The target is a Roadblock/LAMTOR2 domain-containing protein from the Asgard group.

Target sequence: MSLSGQQIEEMLREFESNTEGVLGCSIIYAKDALLLAESSQQFERLVIQWLSEKMLSLAKESLQQLMKEYTLMSVTIEEKDHFVYLRPIGEEYYAVIITTKEENRGLLEHNIKRLLQRLTPMMVT

Starting minibinder: ELTPEQRRAFEELIRAMRRAAKEITPEALSEYGEAFREVAPFLDNLDPEELEELYRAQDDLQRSFWEAIEEQQ

Here is the predicted structure of the unmutated complex.
């Protein structure tokens, strides 16, 4: 793992450790479905890549048909016990965040925002 | 267990990943992405040796991608 990749994975681990309910966090190169970093190994990398591709494709196709112009800011999937979030990091990457349903949704959203703010300058040149 | 068509797609994915890992270019990454999309629907059908080969190729591709990012700096 390169130095930049190690620094980013450490940042993802800290986010997971400091944010109750986070089961995993990954960074995907969106254009070509490549997983670049992950906070933990709870989820299969290839599955994360595939599901992220499907989620983004569906969201973008839906917005394209509904809007003349759009900027995708978030995709959220909720099931009985979990959330899955896709959040943009600049124009080329996404964070994939898998969580339980914790009572403090405000803290979760705050910590996600802070993580994305820290990641963006590191992933954009 | 893979059909002949699925095996061809798997082999192309491995080749595309190795090619991209040698030199990260938009064209090589695009070819990787197309090949991955062809294999993704049958990932469950891969045997352990095929999965291990795929994960090794992915590790190399990830490493090369990070190295390319760092060279931009």

Every structure and every verdict on binding here comes from computation, not experiment.

Is the binder's Tyr55 to Asn predicted to improve on the starting design? The tyrosine hydrogen-bonds to the target's Glu44 and rests against Arg45 and Leu46. Yes, by a wide margin. Asn55 hydrogen-bonds to Arg45 through both side chain and backbone, and the binder's Gln58 settles against target Leu46. A short polar residue seems to suit this spot better than a bulky ring. This candidate becomes the template, the best design so far, on which further substitutions are made.

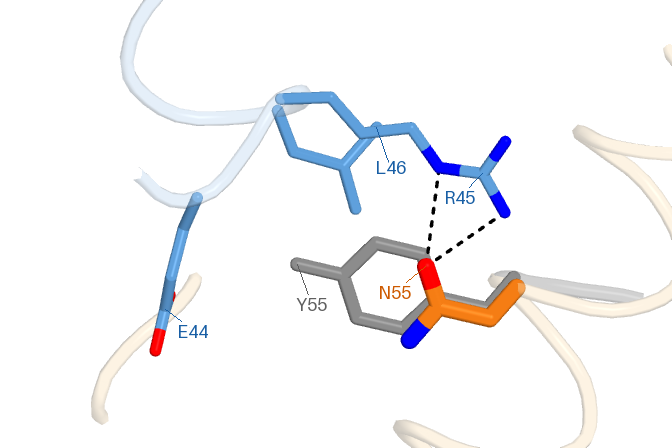
Tyr55 to Asn beside target Glu44, Arg45 and Leu46, with the old side chain gray, the new one orange and target residues blue. Dashes in these pictures mark polar contacts in a single prediction; a bond that most other predictions lack is treated as absent in the text.

Is predicted binding stronger or weaker with Phe36 to Tyr, Phe65 to Tyr, Ile69 to Phe and Glu70 to Asp together? On the target, Phe36 touches Leu46, Gln49 and Trp50; Phe65 touches Tyr29, Leu34, Leu36 and Tyr93; Ile69 grazes Tyr93; and Glu70 hydrogen-bonds to Ser2 and Ser4. Stronger. Tyr36 hydrogen-bonds to the backbone of Leu46 and Trp50, Tyr65 adds a bond to Tyr93, Phe69 lies against Ser4 and Met123, and Asp70 holds both serines and the Leu3 backbone. Adding polar bonds while keeping aromatic packing may explain the gain, though no one substitution can take credit. All four enter the template.

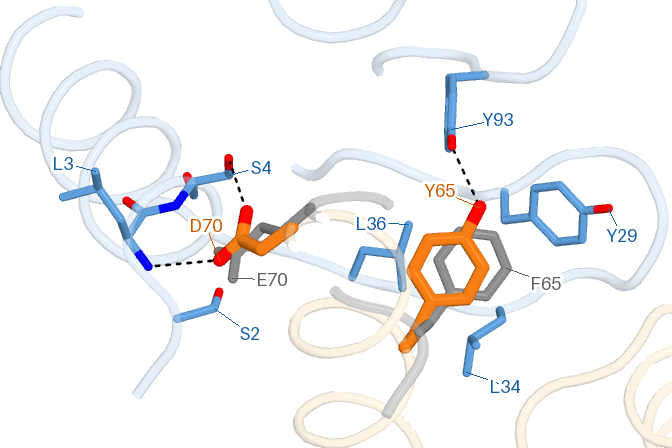
Phe65 to Tyr and Glu70 to Asp, with target Ser2, Ser4, Tyr29 and Tyr93.

Would Gln62 to Lys be preferred over the template? The glutamine lies against target Leu35 and Leu36 and hydrogen-bonds to Arg45. No, the template is predicted to bind better. Lysine forms a salt bridge with target Glu9, but gives up Leu35 and puts a positive charge near Arg45, which probably outweighs the gain.

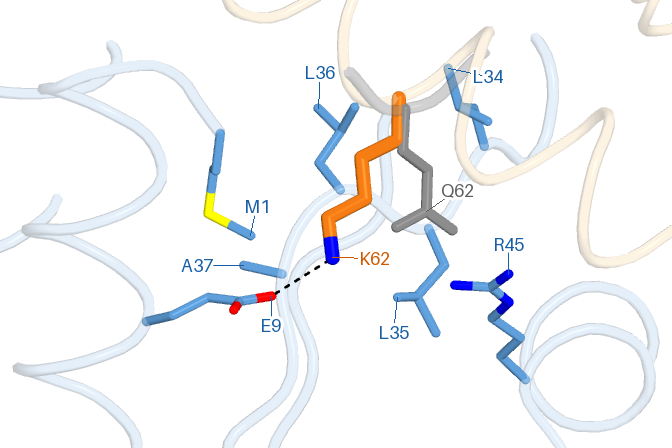
Gln62 to Lys, with target Glu9, Leu35, Leu36 and Arg45.

Do Leu29 to Glu, Ser30 to Ala, Arg37 to Tyr and Phe69 to Leu make the modelled complex less stable? Leu29 touches target Tyr29, Ser30 skims Lys31 and Asp32, and Phe69 covers Ser4 and Met123. Arg37 pairs with Glu53, leans on Trp50 and bonds to the Lys31 backbone. Yes, much less stable. Glu29 pairs with Lys31 and Leu69 shifts to Thr125, while Ala30 and Tyr37 make no lasting contact. Losing the arginine's network is a plausible cause, but these changes cannot be separated.

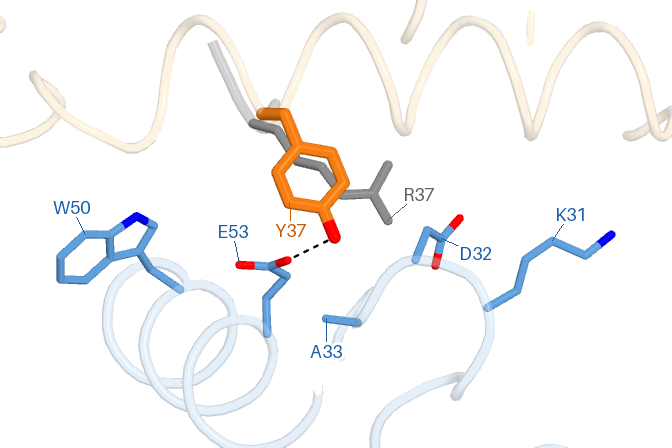
Arg37 to Tyr, with target Lys31, Trp50 and Glu53.

Is Asn55 to Lys a predicted improvement, given that the asparagine hydrogen-bonds to target Arg45? No, a step backward. Lysine makes a salt bridge with target Glu44 and lets go of Arg45. Like the original tyrosine, it is a longer residue that engages Glu44, apparently a poorer arrangement than asparagine's close hold on Arg45.

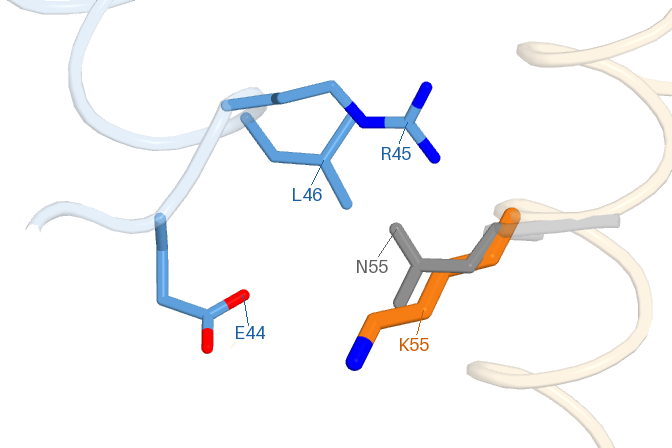
Asn55 to Lys, with target Glu44, Arg45 and Leu46.

Gln58 rests on target Arg45 and hydrogen-bonds to Gln49. Should we expect stronger or weaker binding from Gln58 to Glu? Weaker. Glutamate touches Leu34 and Arg45 but loses the Gln49 bond and forms no salt bridge. The shapes are nearly identical, so the likely issue is swapping an amide that can donate hydrogen bonds for an unpaired charge.

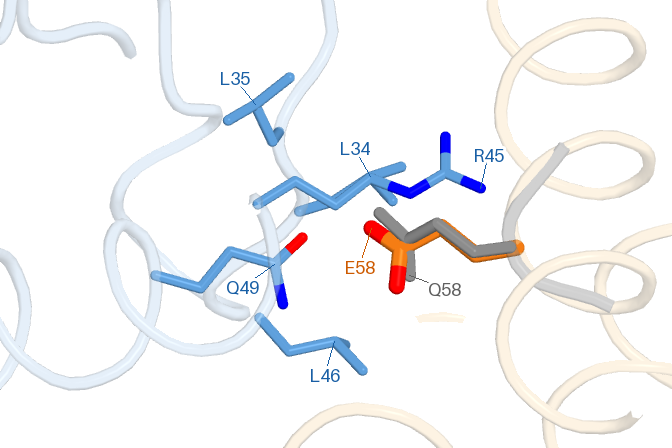
Gln58 to Glu, with target Leu34, Arg45 and Gln49.

Would a candidate with Leu29 to Asp, Ala40 to Glu, Leu61 to Ile and Gln62 to Glu be preferred? In that order, the old residues touch target Tyr29, Trp50, Leu34, and the group of Leu35, Leu36 and Arg45. No, the template is predicted to bind far better. Glu40 hydrogen-bonds to Trp50, Ile61 keeps Leu34, and Glu62 pairs with Arg45. But Asp29 sits near the target's negative Asp32, and the binder's Tyr32 and Tyr36 lose some packing. Repulsion and a loosened second helix may both contribute.

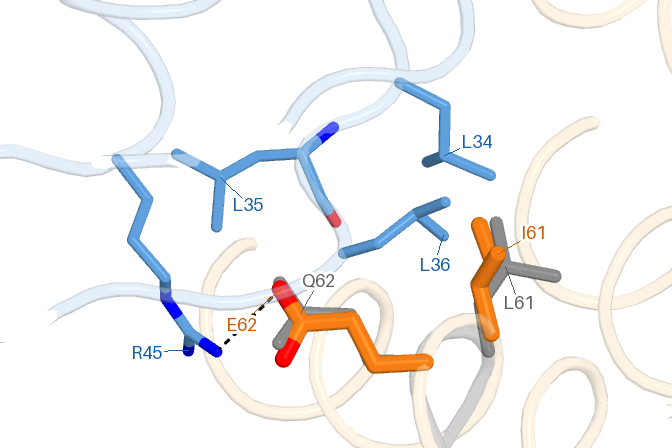
Gln62 to Glu and Leu61 to Ile, with target Leu34, Leu35, Leu36 and Arg45.

Does Tyr65 to Gln destabilize the predicted complex? The ring sits among target Tyr29, Leu34, Leu36 and Tyr93, hydrogen-bonding to the last. Yes, it does. Glutamine reaches only the leucines, and the binder's Leu29 and Gln62 also lose packing. This largely hydrophobic patch appears to need the breadth of an aromatic ring.

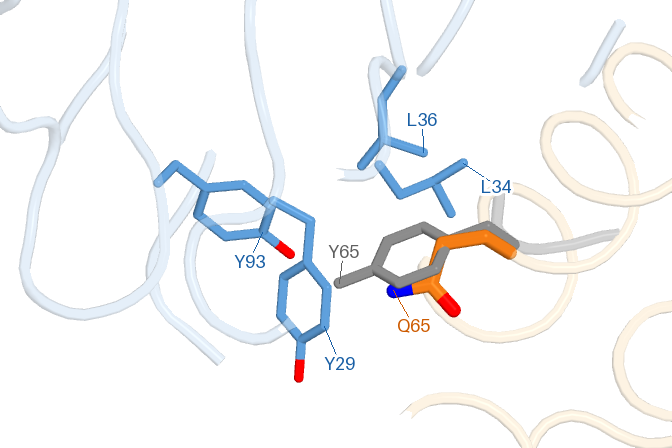
Tyr65 to Gln, with target Tyr29, Leu34, Leu36 and Tyr93.

Ala40 sits against target Trp50. Is Ala40 to Lys predicted to be an improvement? No, it is a setback. Lysine keeps that contact and adds a salt bridge to target Glu53, yet the binder's Tyr36 and Arg37 both stop packing against Trp50. A small residue probably leaves these neighbours the room they need.

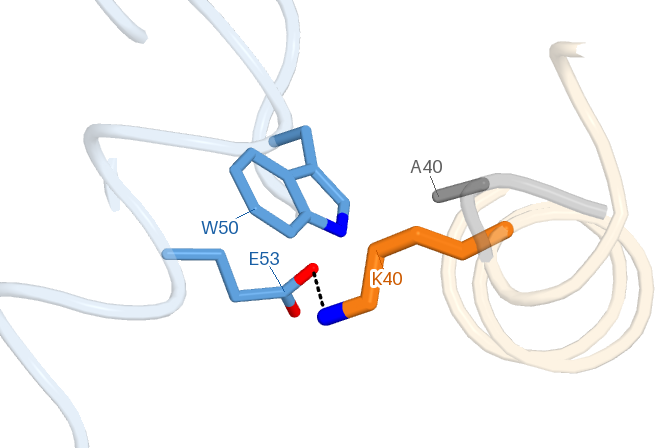
Ala40 to Lys, with target Trp50 and Glu53.

What about Leu29 to Glu alone, replacing the leucine that touches target Tyr29: stronger or weaker? Weaker, in the prediction. This time glutamate lies near the like-charged target Asp32, and the binder's Arg37 loses Lys31 and Trp50. Trading hydrophobic contact for a negative charge seems unfavorable here, consistent with both earlier candidates that had an acid at this position.

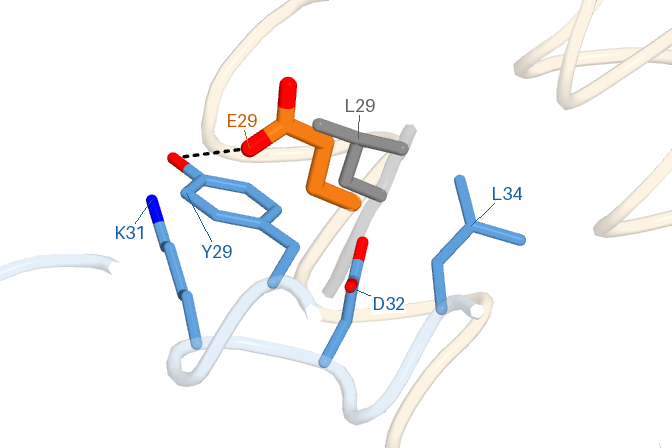
Leu29 to Glu, with target Tyr29, Lys31 and Asp32.

Would Gln73 to Arg be preferred, at the binder's tip where glutamine only brushes target Thr125? No, neither version has a clear predicted edge. Arginine adds a hydrogen bond to target Ser4, but a bond from a presumably mobile chain end may be worth little. The template keeps glutamine.

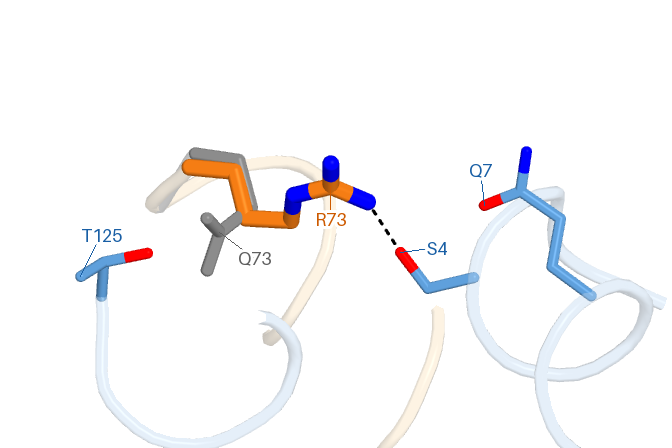
Gln73 to Arg, with target Ser4, Gln7 and Thr125.

Do Ala40 to Leu, Pro41 to Met, Gln58 to Val and Asp59 to Tyr make the modelled association less stable? Ala40 and Pro41 touch target Trp50, Gln58 engages Arg45 and Gln49, and Asp59 forms a salt bridge with Arg45. Yes, stability falls. Leu40 reaches Trp50 and Glu53, Met41 has no consistent partner, Val58 touches Gln49 without bonding, and Tyr59 hardly meets Arg45. Lost polar bonds could be responsible, as could the binder's Tyr36 and Arg37 again losing their packing on Trp50.

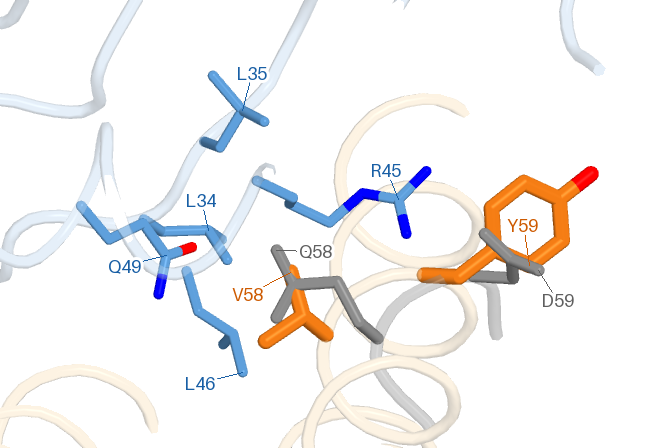
Gln58 to Val and Asp59 to Tyr, with target Arg45, Leu46 and Gln49.

Are Leu29 to Phe, Asn55 to Gln, Leu61 to Arg and Glu67 to Gln together a predicted improvement? In turn, the old residues touch target Tyr29, bond to Arg45, rest on Leu34 and graze Ser2. No, a large step backward. Phe29 keeps Tyr29, Arg61 keeps Leu34 and pairs with Asp32, and Gln67 has no steady partner. Gln55 loses the Arg45 bonds, and the binder's Tyr32 leaves Leu34 and Gln49. Position 55 may again be too long, though it is not tested alone.

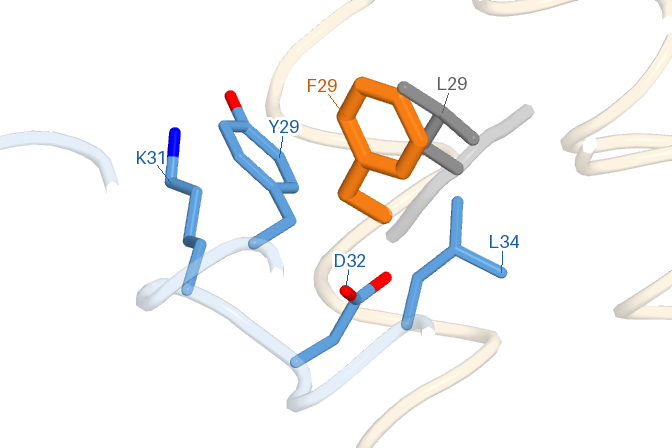
Leu29 to Phe, with target Tyr29, Lys31, Asp32 and Leu34.

Does Glu67 to Lys, reversing a charge that scarcely reaches target Ser2, give stronger or weaker predicted binding? Neither; they are about equal. Lysine makes no lasting contact, so this position probably lies outside the working interface. The template is unchanged.

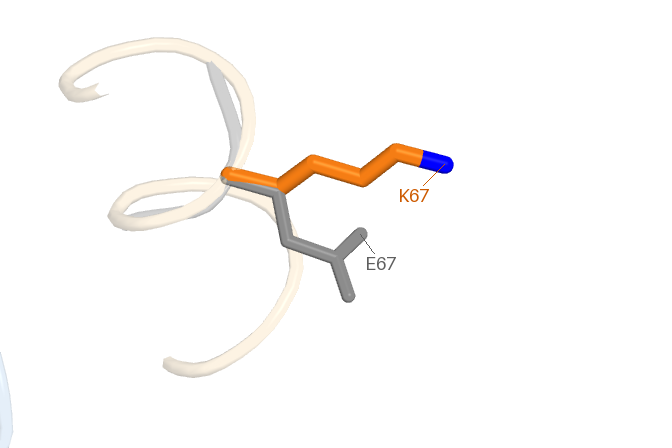
Glu67 to Lys, with no target residue close enough to be drawn.

Would Asp44 to Pro, Gln62 to Lys, Ala68 to His and Gln73 to Arg be preferred as a set? Asp44 and Ala68 have no steady target contact, Gln62 engages Leu35, Leu36 and Arg45, and Gln73 brushes Thr125. No, the prediction favors the template. Pro44 and His68 stay clear of the target, and Arg73 reaches Ser4 and Thr125. Lys62 again pairs with Glu9 while sitting near Arg45, and its result alone makes it the likeliest cause.

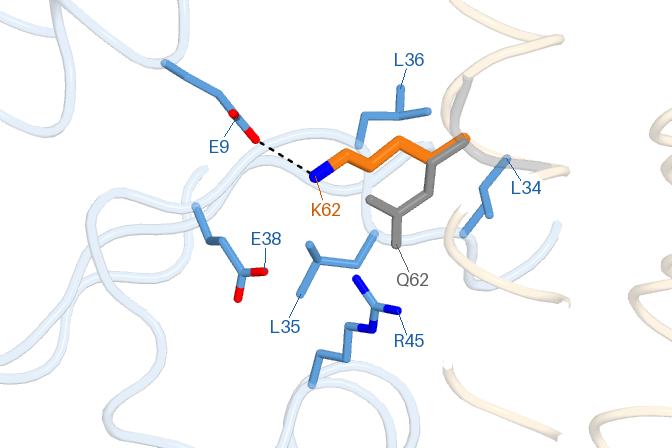
Gln62 to Lys, with target Glu9, Leu36 and Arg45.

Do Arg37 to Gln, Asp59 to Ser, Glu67 to Asn and Phe69 to Tyr destabilize the modelled complex? Arg37 binds target Lys31, Trp50 and Glu53, Asp59 pairs with Arg45, Glu67 grazes Ser2, and Phe69 covers Ser4 and Met123. Yes, severely. Gln37 and Ser59 retain only hydrogen bonds to Glu53 and Arg45, respectively. Asn67 remains marginal, and Tyr69 trades Met123 for a bond to the Met122 backbone. The lost salt bridges are a reasonable suspect, though neither loss is isolated.

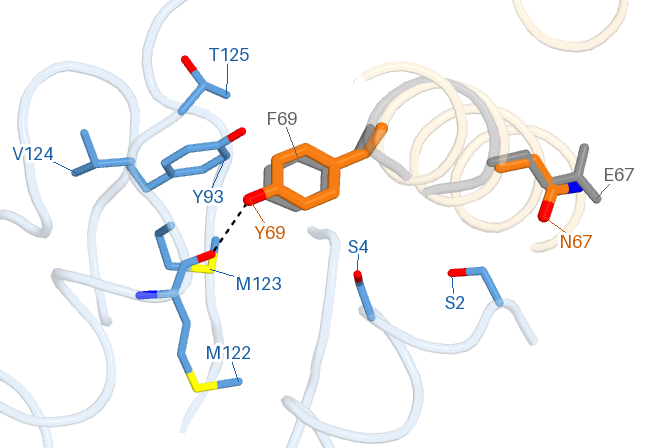
Phe69 to Tyr and Glu67 to Asn, with target Ser2, Ser4, Met122 and Met123.

Is Gln62 to Trp predicted to improve on the glutamine that touches target Leu35 and Leu36 and bonds to Arg45? No, it is far worse. Tryptophan spreads across those residues, Ala37 and Glu38, and bonds to the Leu36 backbone. However, position 62 no longer hydrogen-bonds to Arg45, and the binder's Asn55 loses its side-chain bond there too. The ring probably disturbs this polar network, so wider contact need not mean a better fit.

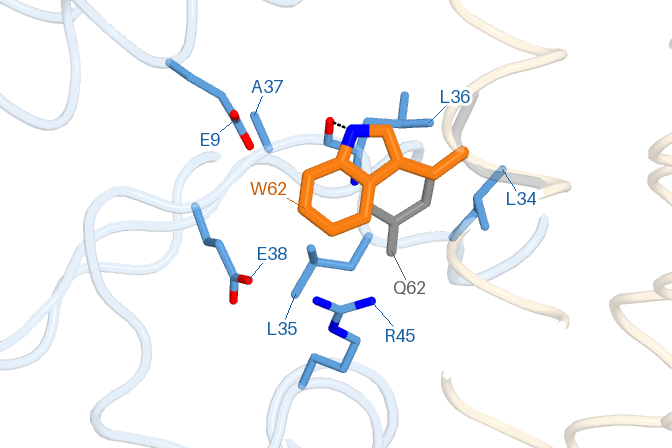
Gln62 to Trp, with target Leu35, Leu36, Ala37, Glu38 and Arg45.

The best design overall is therefore the second candidate, carrying Tyr55 to Asn, Phe36 to Tyr, Phe65 to Tyr, Ile69 to Phe and Glu70 to Asp. It is predicted to bind far better than the starting design, with a confidently modelled interface.

Final sequence: ELTPEQRRAFEELIRAMRRAAKEITPEALSEYGEAYREVAPFLDNLDPEELEELNRAQDDLQRSYWEAFDEQQ

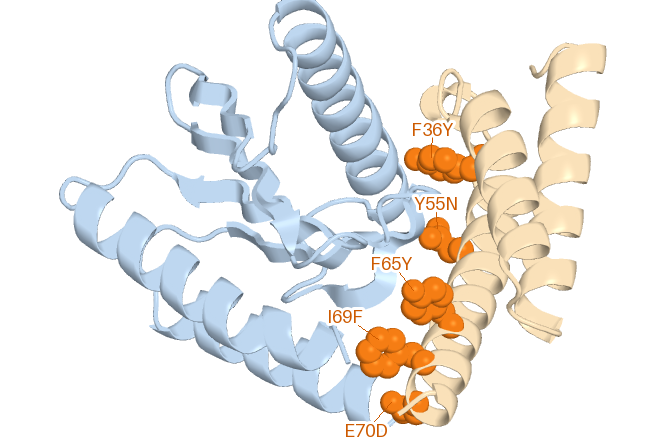
The whole final complex, target pale blue and binder pale orange, with side chains that differ from the start as orange spheres.

What does this target want from a binder? Around its Arg45, the predictions favor compact polar partners: Asn55 most clearly, with Gln58, Asp59 and Gln62. Over its Tyr29, Leu34, Leu36 and Tyr93, they favor an aromatic residue at binder position 65, with Leu29 and Leu61 nearby. Around its Gln49, Trp50 and Glu53, the favored design places Tyr32, Tyr36, Arg37 and a small Ala40. Trp66, never varied, joins Phe69 against target Ser4 and Met123, while Asp70 bonds to the target's first residues. Support for binder positions 36, 37, 59, 61, 69 and 70 comes only from contacts and combined substitutions, and positions 67 and 73 appear tolerant.

The predictions disfavor an acid at binder position 29 or 58, long side chains at 40 or 55, lysine or tryptophan at 62, and any new salt bridge that costs the existing hold on target Arg45 or Trp50.